The target, a bacterial HTH HARE-type domain-containing protein, poses a problem of mixed chemistry. Its helices offer nonpolar surface that a binder can cover, but close by lie lysines, arginines and polar groups that are costly to take out of water without a partner. We start from a helical minibinder and test each candidate against the current lead, the best design so far. All structures and binding effects here are model predictions, not experimental findings.

Target sequence: MEKDPKQIAENIIALVLELAKLAGEKIELGQKNHHNPKSSRSDTSGATGGLRILVGEGYFNDPKQLPEIIERLKQGGRHYSNATISMGLLNLVRERILTRFRDGGDKKWKYAIRK

Starting binder: SRRILRRARNQALAAIAILTNVTGDTEGFEDFLAVLDEAEEAEGGDDPAANRRVLRFAVRLMRRALRSRRLSRRMKRVTRRLIRQFRLLLSQ

Computed backbone of the complex, before any changes:
């Protein structure tokens, strides 16, 4: 029985859709960071938008870890899943607004304003 | 082909994100995103070696997720099938 890579890729897509349905999740995984659309729609929408607001408030002037970021968004009424917030942070790192790093102490990932 | 690996990488991201939300393994997901970020920079996101590394890491995280009591039996079954398909692709 030959395993065609194209068939394997299609099987993966179907299984991911089934997993999403079972979990009841709608995850925007975008992807493309996008470069293009730096146009200003969505500046305050979604998890990335909530994180941009925290950037503007100086929240990331000191490094932050994901659990406290999640909690701070929750305190502001913004409830997003862990993966969604993590993807939002990655978006801001790709835009060179934040940097992420892991120091030698606790080896946890931290996020801070870039420069 | 390269395109198939890149598409599979994107599907691995979707799967790991779903599993992370269910299991609560945020640290594993942050580590996965670091590997993914590196792969997206390599050759415009189309470096086979980098994309294979992402897939191998994803399989490791899926296996770890199978140990979680927060996954239903059906989710575990689908996760096992995903692991098998990613391993088949990696064996190419």
């Amino acid at each position: 029985m030959e395993k065609d890579p194209k068939q394997i890729a299609e099987n993966i897509i179907a299984l991911v859709l089934e997993l999403a349905k079972l979990a009841g999740e709608k995850i925007e995984l975008g992807q493309k960071n996008h470069h293009n659309p730096k146009s200003s729609r969505s500046d305050t929408s979604g998890a990335t938008g909530g994180l941009r607001i925290l950037v503007g408030e100086g929240y990331f002037n000191d490094p932050k870890q994901l659990p406290e970021i999640i909690e701070r968004l929750k305190q502001g009424g913004r409830h997003y899943s862990n993966a969604t917030i993590s993807m939002g942070l990655l978006n801001l790192v790709r835009e060179r607004i934040l940097t992420r790093f892991r120091d030698g102490g606790d080896k946890k990932w931290k996020y801070a304003i870039r420069k | 082909s390269r395109r198939i690996l890149r598409r599979a990488r994107n599907q691995a991201l979707a799967a790991i994100a779903i599993l992370t939300n269910v299991t609560g393994d945020t640290e594993g997901f942050e580590d996965f995103l670091a590997v993914l970020d590196e792969a997206e920079e390599a050759e415009g996101g189309d470096d086979p070696a980098a994309n294979r590394r992402v897939l191998r890491f994803a399989v490791r995280l899926m296996r770890r997720a199978l140990r979680s009591r927060r996954l239903s039996r059906r989710m575990k079954r689908v996760t096992r099938r995903l692991i098998r398909q990613f391993r088949l692709l990696l064996s190419q």

## Candidate 1: position 30

We mutate E to L at position 30, in the binder's second helix. The glutamate rests against target L66 and W109 and hydrogen-bonds to target Y111. This variant is predicted to enhance affinity, and becomes the current lead. Leucine gives up the hydrogen bond but packs against all those residues and target S86, so a nonpolar side chain may suit this partly aromatic patch. Binder D37 also gains a salt bridge to target R100.

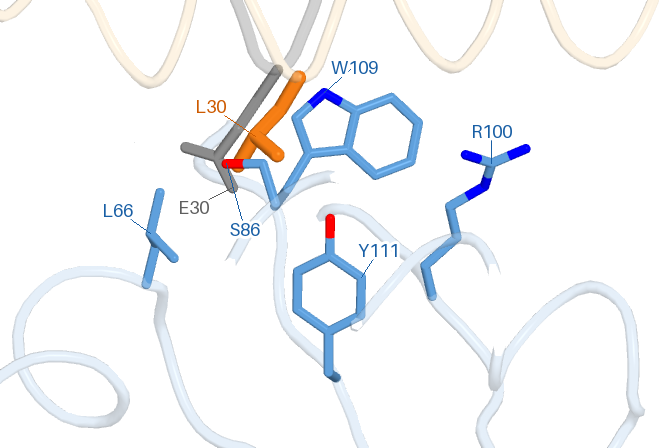
E to L at position 30 near target L66, S86, W109 and Y111, with the old side chain gray, the new one orange and target residues blue. The close-ups each come from a single predicted structure, whose polar contacts are dashed; only those that persist from model to model count as bonds in the text.

## Candidate 2: position 7

We change R to L at position 7, in the first helix, where arginine has no lasting target contact. The variant is predicted to associate about as readily as the current lead, which stays. Leucine reaches target I13, apparently too peripheral a contact to matter.

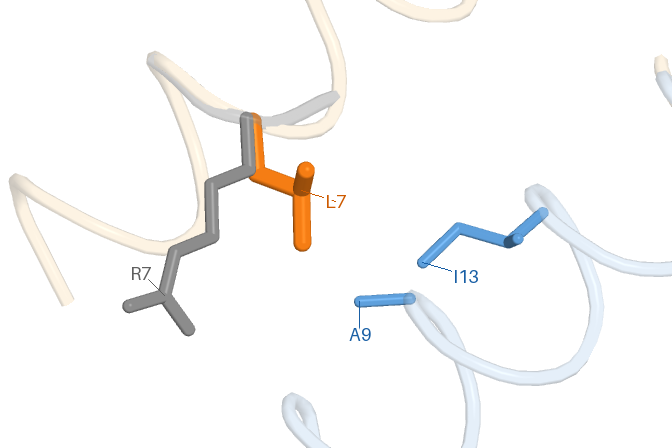
R to L at position 7, with target A9 and I13.

## Candidate 3: position 55

The mutation is L to I at position 55, a third-helix residue that does not engage the target. Predicted binding is on par with the current lead, which we keep. Isoleucine makes no contact either, and this exchange of isomers seems to go unnoticed.

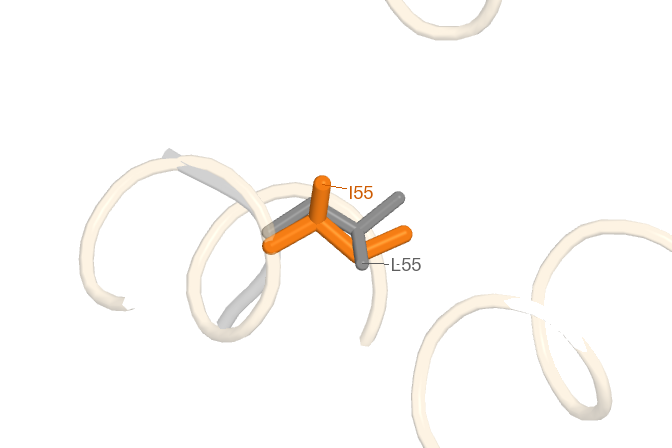
L to I at position 55, with no target residue near enough to draw.

## Candidate 4: positions 30, 37 and 85

We combine L to E at position 30, D to T at position 37 and Q to E at position 85. Binder L30 covers the patch around target W109, while D37 touches target L90 and pairs with R94 and R100. In the fourth helix, binder Q85 hydrogen-bonds to target N11 and packs against N11 and I12.

The binder is now predicted to bind more readily, and all three mutations carry forward into the new lead. E30 recovers its original contacts, T37 hydrogen-bonds to target R100, and E85 adds a salt bridge to target K3 while keeping glutamine's contacts. The backbone of binder L33 also bonds to target R100. Since leucine was earlier preferred at 30, the gain probably comes from 37, 85 or both.

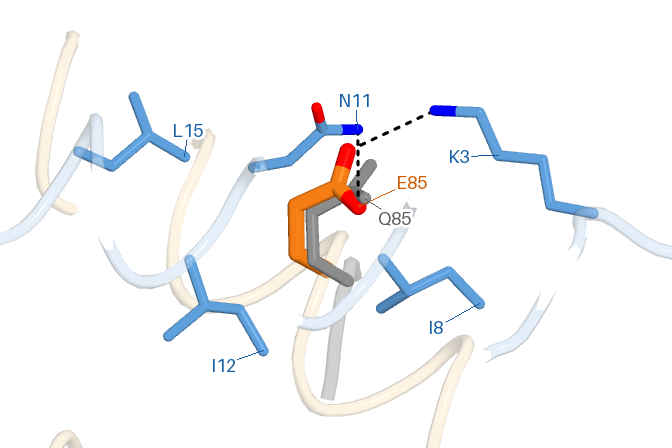
Q to E at position 85, with target K3, N11 and I12.

## Candidate 5: position 36

We try L to Y at position 36, where the second helix just grazes target L90 and R94. The variant is classed as strongly affinity-lowering in the prediction, and is dropped. Tyrosine finds no steady target contact. The ring may be hard to accommodate, but the contacts do not explain so large a loss.

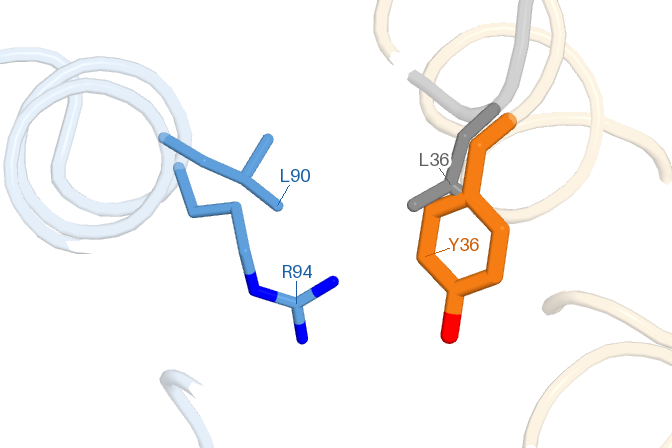
L to Y at position 36, with target L90 and R94.

## Candidate 6: positions 30, 31 and 82

The mutations are E to M at position 30, D to A at position 31 and L to T at position 82. Binder E30 touches target L66, W109 and Y111; D31 pairs with target R102 and hydrogen-bonds to W109; and L82, in the fourth helix, lies against target I12, L15 and V16.

This variant is expected to associate far less readily than the current lead. The binder shifts, M30 and A31 hold no steady contacts, and T82 retains only target L15. Losing polar anchors and nonpolar packing together is a plausible cause, though we cannot apportion it.

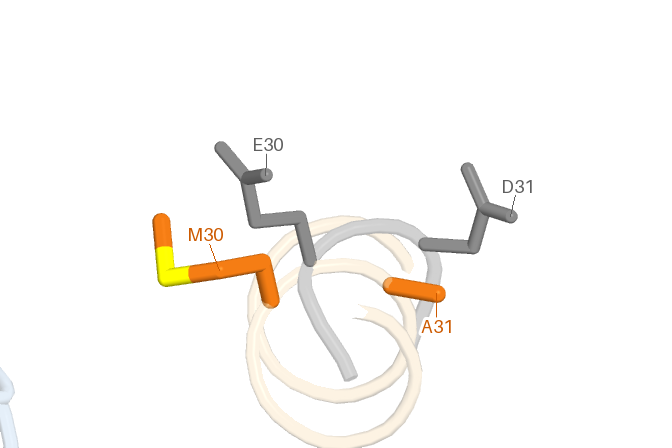
E to M at position 30 and D to A at position 31, with the old binder overlaid on the new pose and no target residue near enough to draw.

## Candidate 7: position 33

We mutate L to M at position 33. This second-helix leucine packs against target S86, and its backbone bonds to target R100. Predicted binding is much worse than that of the current lead. Methionine lies against target L90 and R100 instead, and both earlier contacts disappear. Branched leucine may seat the helix better than a longer, more flexible chain.

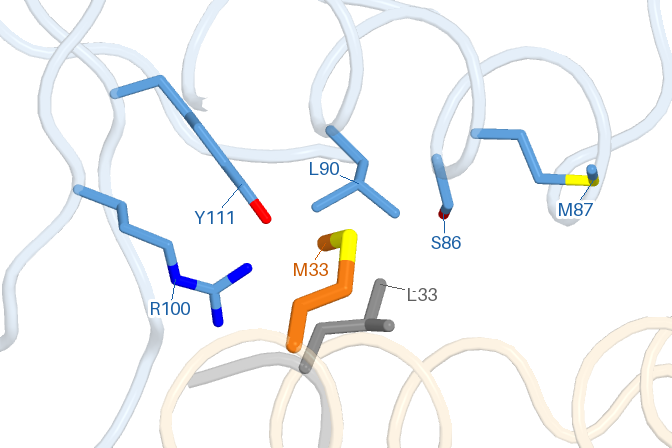
L to M at position 33, with target S86, L90 and R100.

## Candidate 8: positions 16, 34 and 37

Here we make I to L at position 16, A to D at position 34 and T to A at position 37. Binder I16 has no steady target contact, A34 rests on target W109, and T37 bonds to target R100.

The binder is now modelled as binding far less readily. L16 remains uninvolved, D34 puts a charge against the tryptophan, and A37 merely brushes target L90. The hydrogen bonds from positions 33 and 37 to target R100 both vanish. Either the misplaced charge or these lost bonds could be responsible.

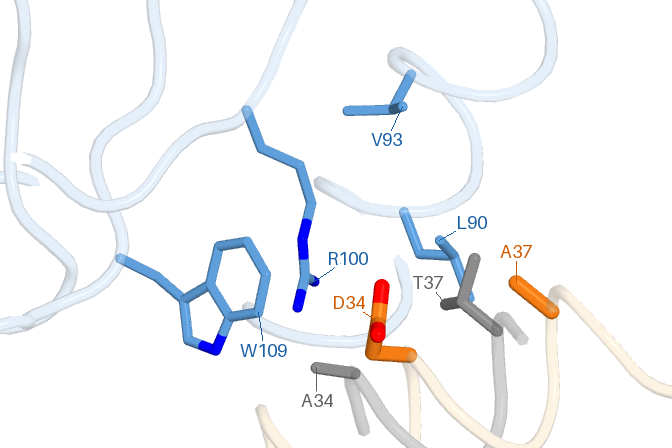
A to D at position 34 and T to A at position 37, with target L90, R100 and W109.

## Candidate 9: positions 34, 37 and 85

We combine A to D at position 34, T to D at position 37 and E to Q at position 85. In the lead, these residues meet target W109, R100 and the K3, N11 and I12 cluster, respectively.

The prediction marks this variant as sharply affinity-lowering. D34 again sits on target W109, D37 finds no steady partner, and Q85 loses the salt bridge to target K3. Undoing the earlier changes at 37 and 85 probably contributes, so we still cannot judge D34 alone.

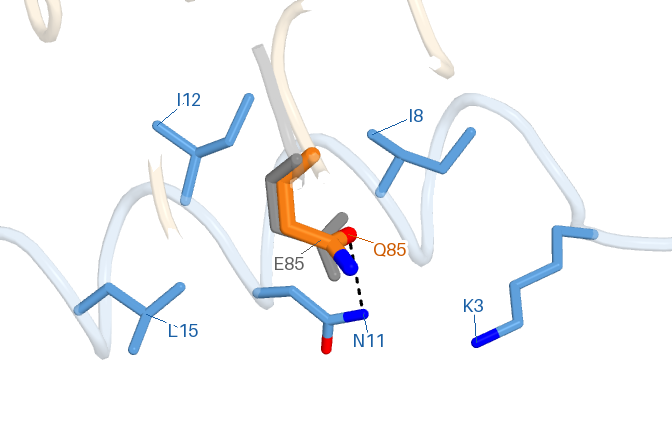
E to Q at position 85, with target K3, N11 and I12.

## Candidate 10: positions 14, 18 and 20

The first helix receives A to R at position 14, I to Y at position 18 and T to D at position 20. Binder A14 skims target V16, I18 packs against target L19 and A20, and T20 touches target A83.

The variant is predicted to associate much less readily than the current lead. Yet R14 packs on target V16, Y18 extends to A23, and D20 bonds to the backbone of A83. Bringing charged and polar groups onto nonpolar surface may cost more than these contacts repay. Binder L33 also loses its bond to target R100.

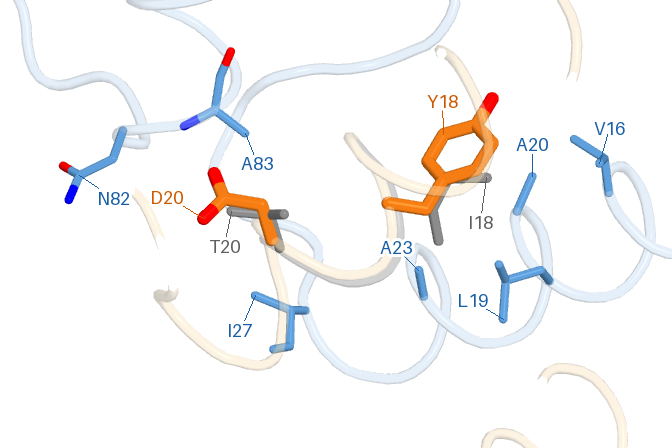
I to Y at position 18 and T to D at position 20, with target L19, A20, A23 and A83.

## Candidate 11: position 18

Now we make only I to W at position 18, replacing the side chain that covers target L19 and A20. Computed binding falls far below that of the current lead. Tryptophan leaves target L19 and lies against A20, A23 and I27, while binder L33 and T37 lose their bonds to target R100. A bulky ring here may disturb the fit farther along the interface, which is also consistent with the tyrosine candidate.

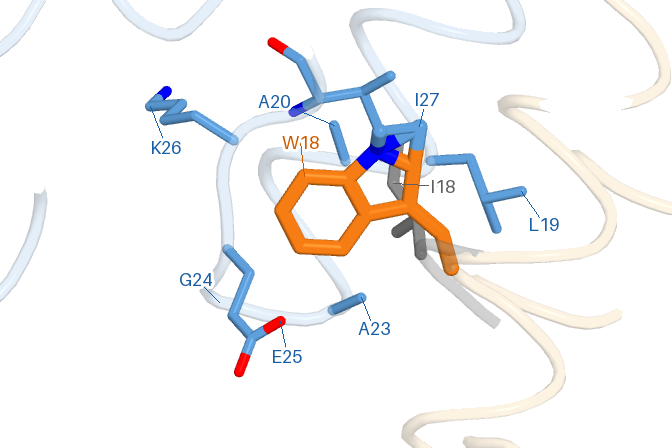
I to W at position 18, with target L19, A20, A23 and I27.

## Candidate 12: position 89

We change L to G at position 89, near the end of the fourth helix, where leucine covers target P5 and I8. The binder is now expected to bind far less readily. Glycine scarcely reaches target I8. The likely costs are lost nonpolar packing and a helix loosened by glycine's flexibility.

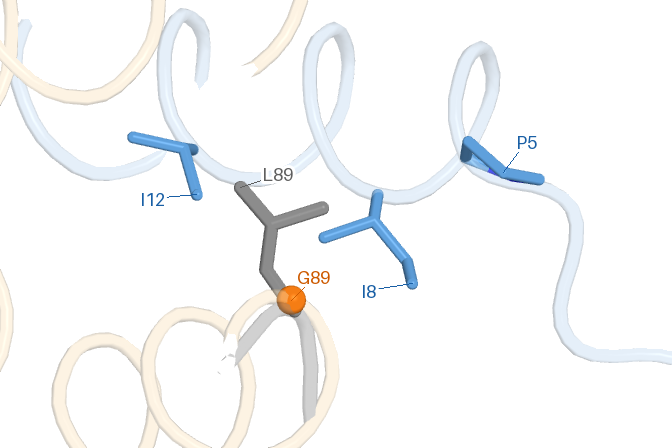
L to G at position 89, with target P5, I8 and I12.

## Candidate 13: position 7

The mutation is R to K at position 7, where arginine still has no steady target partner. This variant is predicted to lower affinity greatly. Lysine keeps the charge and likewise makes no steady contact. The contacts offer no explanation, particularly as leucine was tolerated here in an earlier lead.

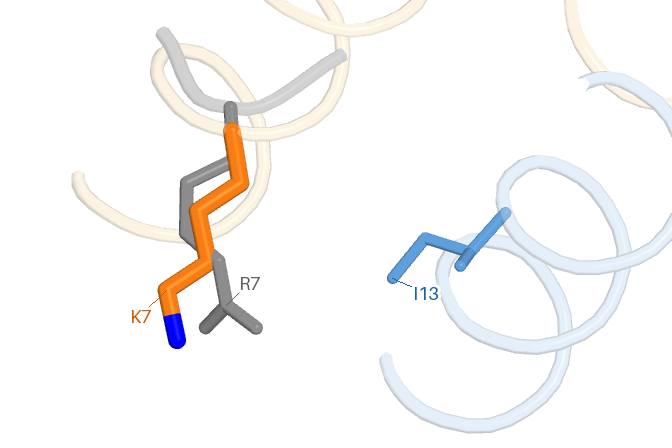
R to K at position 7, with target I13.

## Candidate 14: positions 30, 34 and 89

We make E to D at position 30, A to Y at position 34 and L to F at position 89. Binder E30 contacts target L66, W109 and Y111, A34 touches target W109, and L89 covers target P5 and I8.

The variant is modelled as associating far less readily than the current lead. D30 keeps glutamate's partners and adds a backbone bond to target R100, and Y34 stays on W109. However, F89 loses target P5, and binder E85 and L88 both lose target K3. The rings may fit poorly, but no single mutation is isolated.

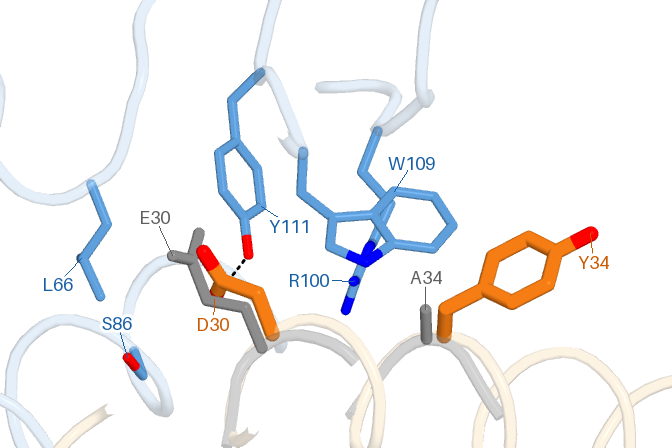
E to D at position 30 and A to Y at position 34, with target L66, R100, W109 and Y111.

## Candidate 15: positions 14, 15 and 40

The mutations are A to E at position 14, A to V at position 15 and E to I at position 40. Both alanines lightly touch target V16, and binder A15 also grazes target L19. Binder E40, in the second helix, forms a salt bridge with target R94.

Predicted binding is far worse than the current lead's. E14 hardly touches target V16, V15 packs against it, and I40 trades the salt bridge for packing on target L90 and R94 and a backbone bond to R94. Removing that arginine's charged partner is one plausible cause; placing a charge near the valine is another.

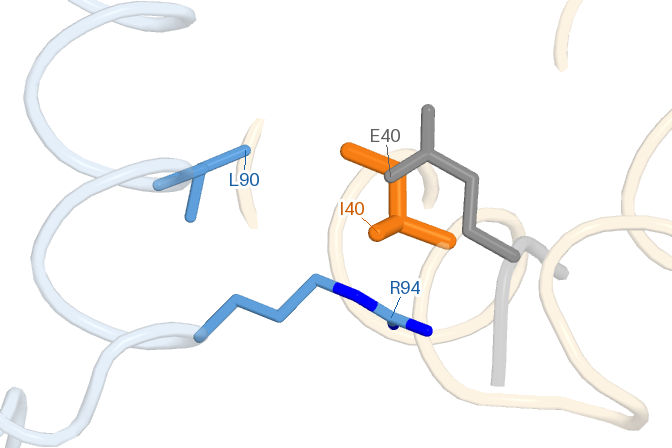
E to I at position 40, with target L90 and R94.

## Candidate 16: positions 4, 29 and 81

We combine I to L at position 4, F to R at position 29 and R to K at position 81. Binder I4 packs against target P5 and K6, F29 against target A83 and S86, and R81 against target L15.

The binder is now predicted to bind much less readily. L4 and K81 keep their partners, but R29 only brushes target A83. The pose shifts, and binder T20, N21 and T26 lose their hold on target residues 81 to 83. Replacing the aromatic ring with a charge is the likeliest cause, though untested alone.

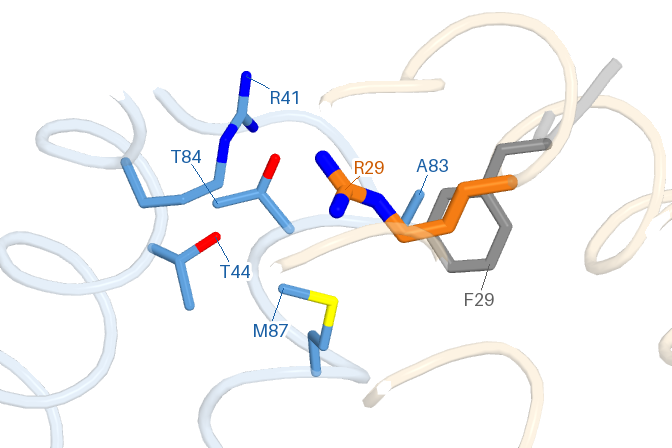
F to R at position 29, with the old binder overlaid on the new pose, near target A83, T84 and M87.

## Candidate 17: position 13

We mutate L to Y at position 13, where the first helix packs against target M87. The variant is computed to be strongly affinity-lowering, so the lead stays. Tyrosine still touches target M87, but binder L33 moves from target S86 to L90, and binder Q92 leaves target P5. The larger, more polar side chain may subtly upset the packing.

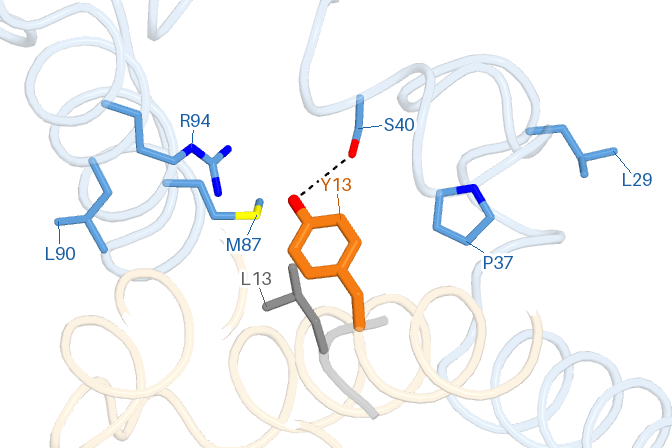
L to Y at position 13, with target L29, M87 and L90.

## What this target wants

The best design is candidate 4, predicted to bind far better than the start, with a confidently modelled interface. Its net mutations are D to T at position 37 and Q to E at position 85.

Final binder: SRRILRRARNQALAAIAILTNVTGDTEGFEDFLAVLTEAEEAEGGDDPAANRRVLRFAVRLMRRALRSRRLSRRMKRVTRRLIREFRLLLSQ

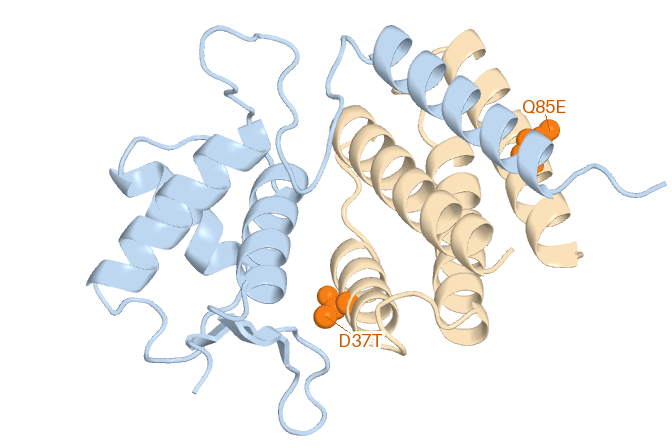
The final complex, with the target pale blue, the binder pale orange and side chains that differ from the start as orange spheres.

The predictions favor nonpolar side chains of closely matched size over the target's helices. Single mutations support binder L13 on target M87, I18 on target L19 and A20, L33 on target S86, and L89 on target P5 and I8. Binder M75, V78 and L82 cover more of the target's first helix, and F29 covers target A83 and S86, although none was tested alone.

Around this packing, the favored design gives polar target groups partners: binder E85 for target K3, T37 for R100, D31 for R102 and E40 for R94. The evidence for these comes from combined mutations. Position 30 can take glutamate or leucine, with leucine preferred in the starting background.

The predictions disfavor bulky aromatics at binder positions 13, 18 and 36, methionine at 33, glycine at 89 and, for unclear reasons, lysine at 7. More tentatively, they argue against charges at 14, 29 and 34, and against adding contacts at the expense of the hydrogen bonds to target R100.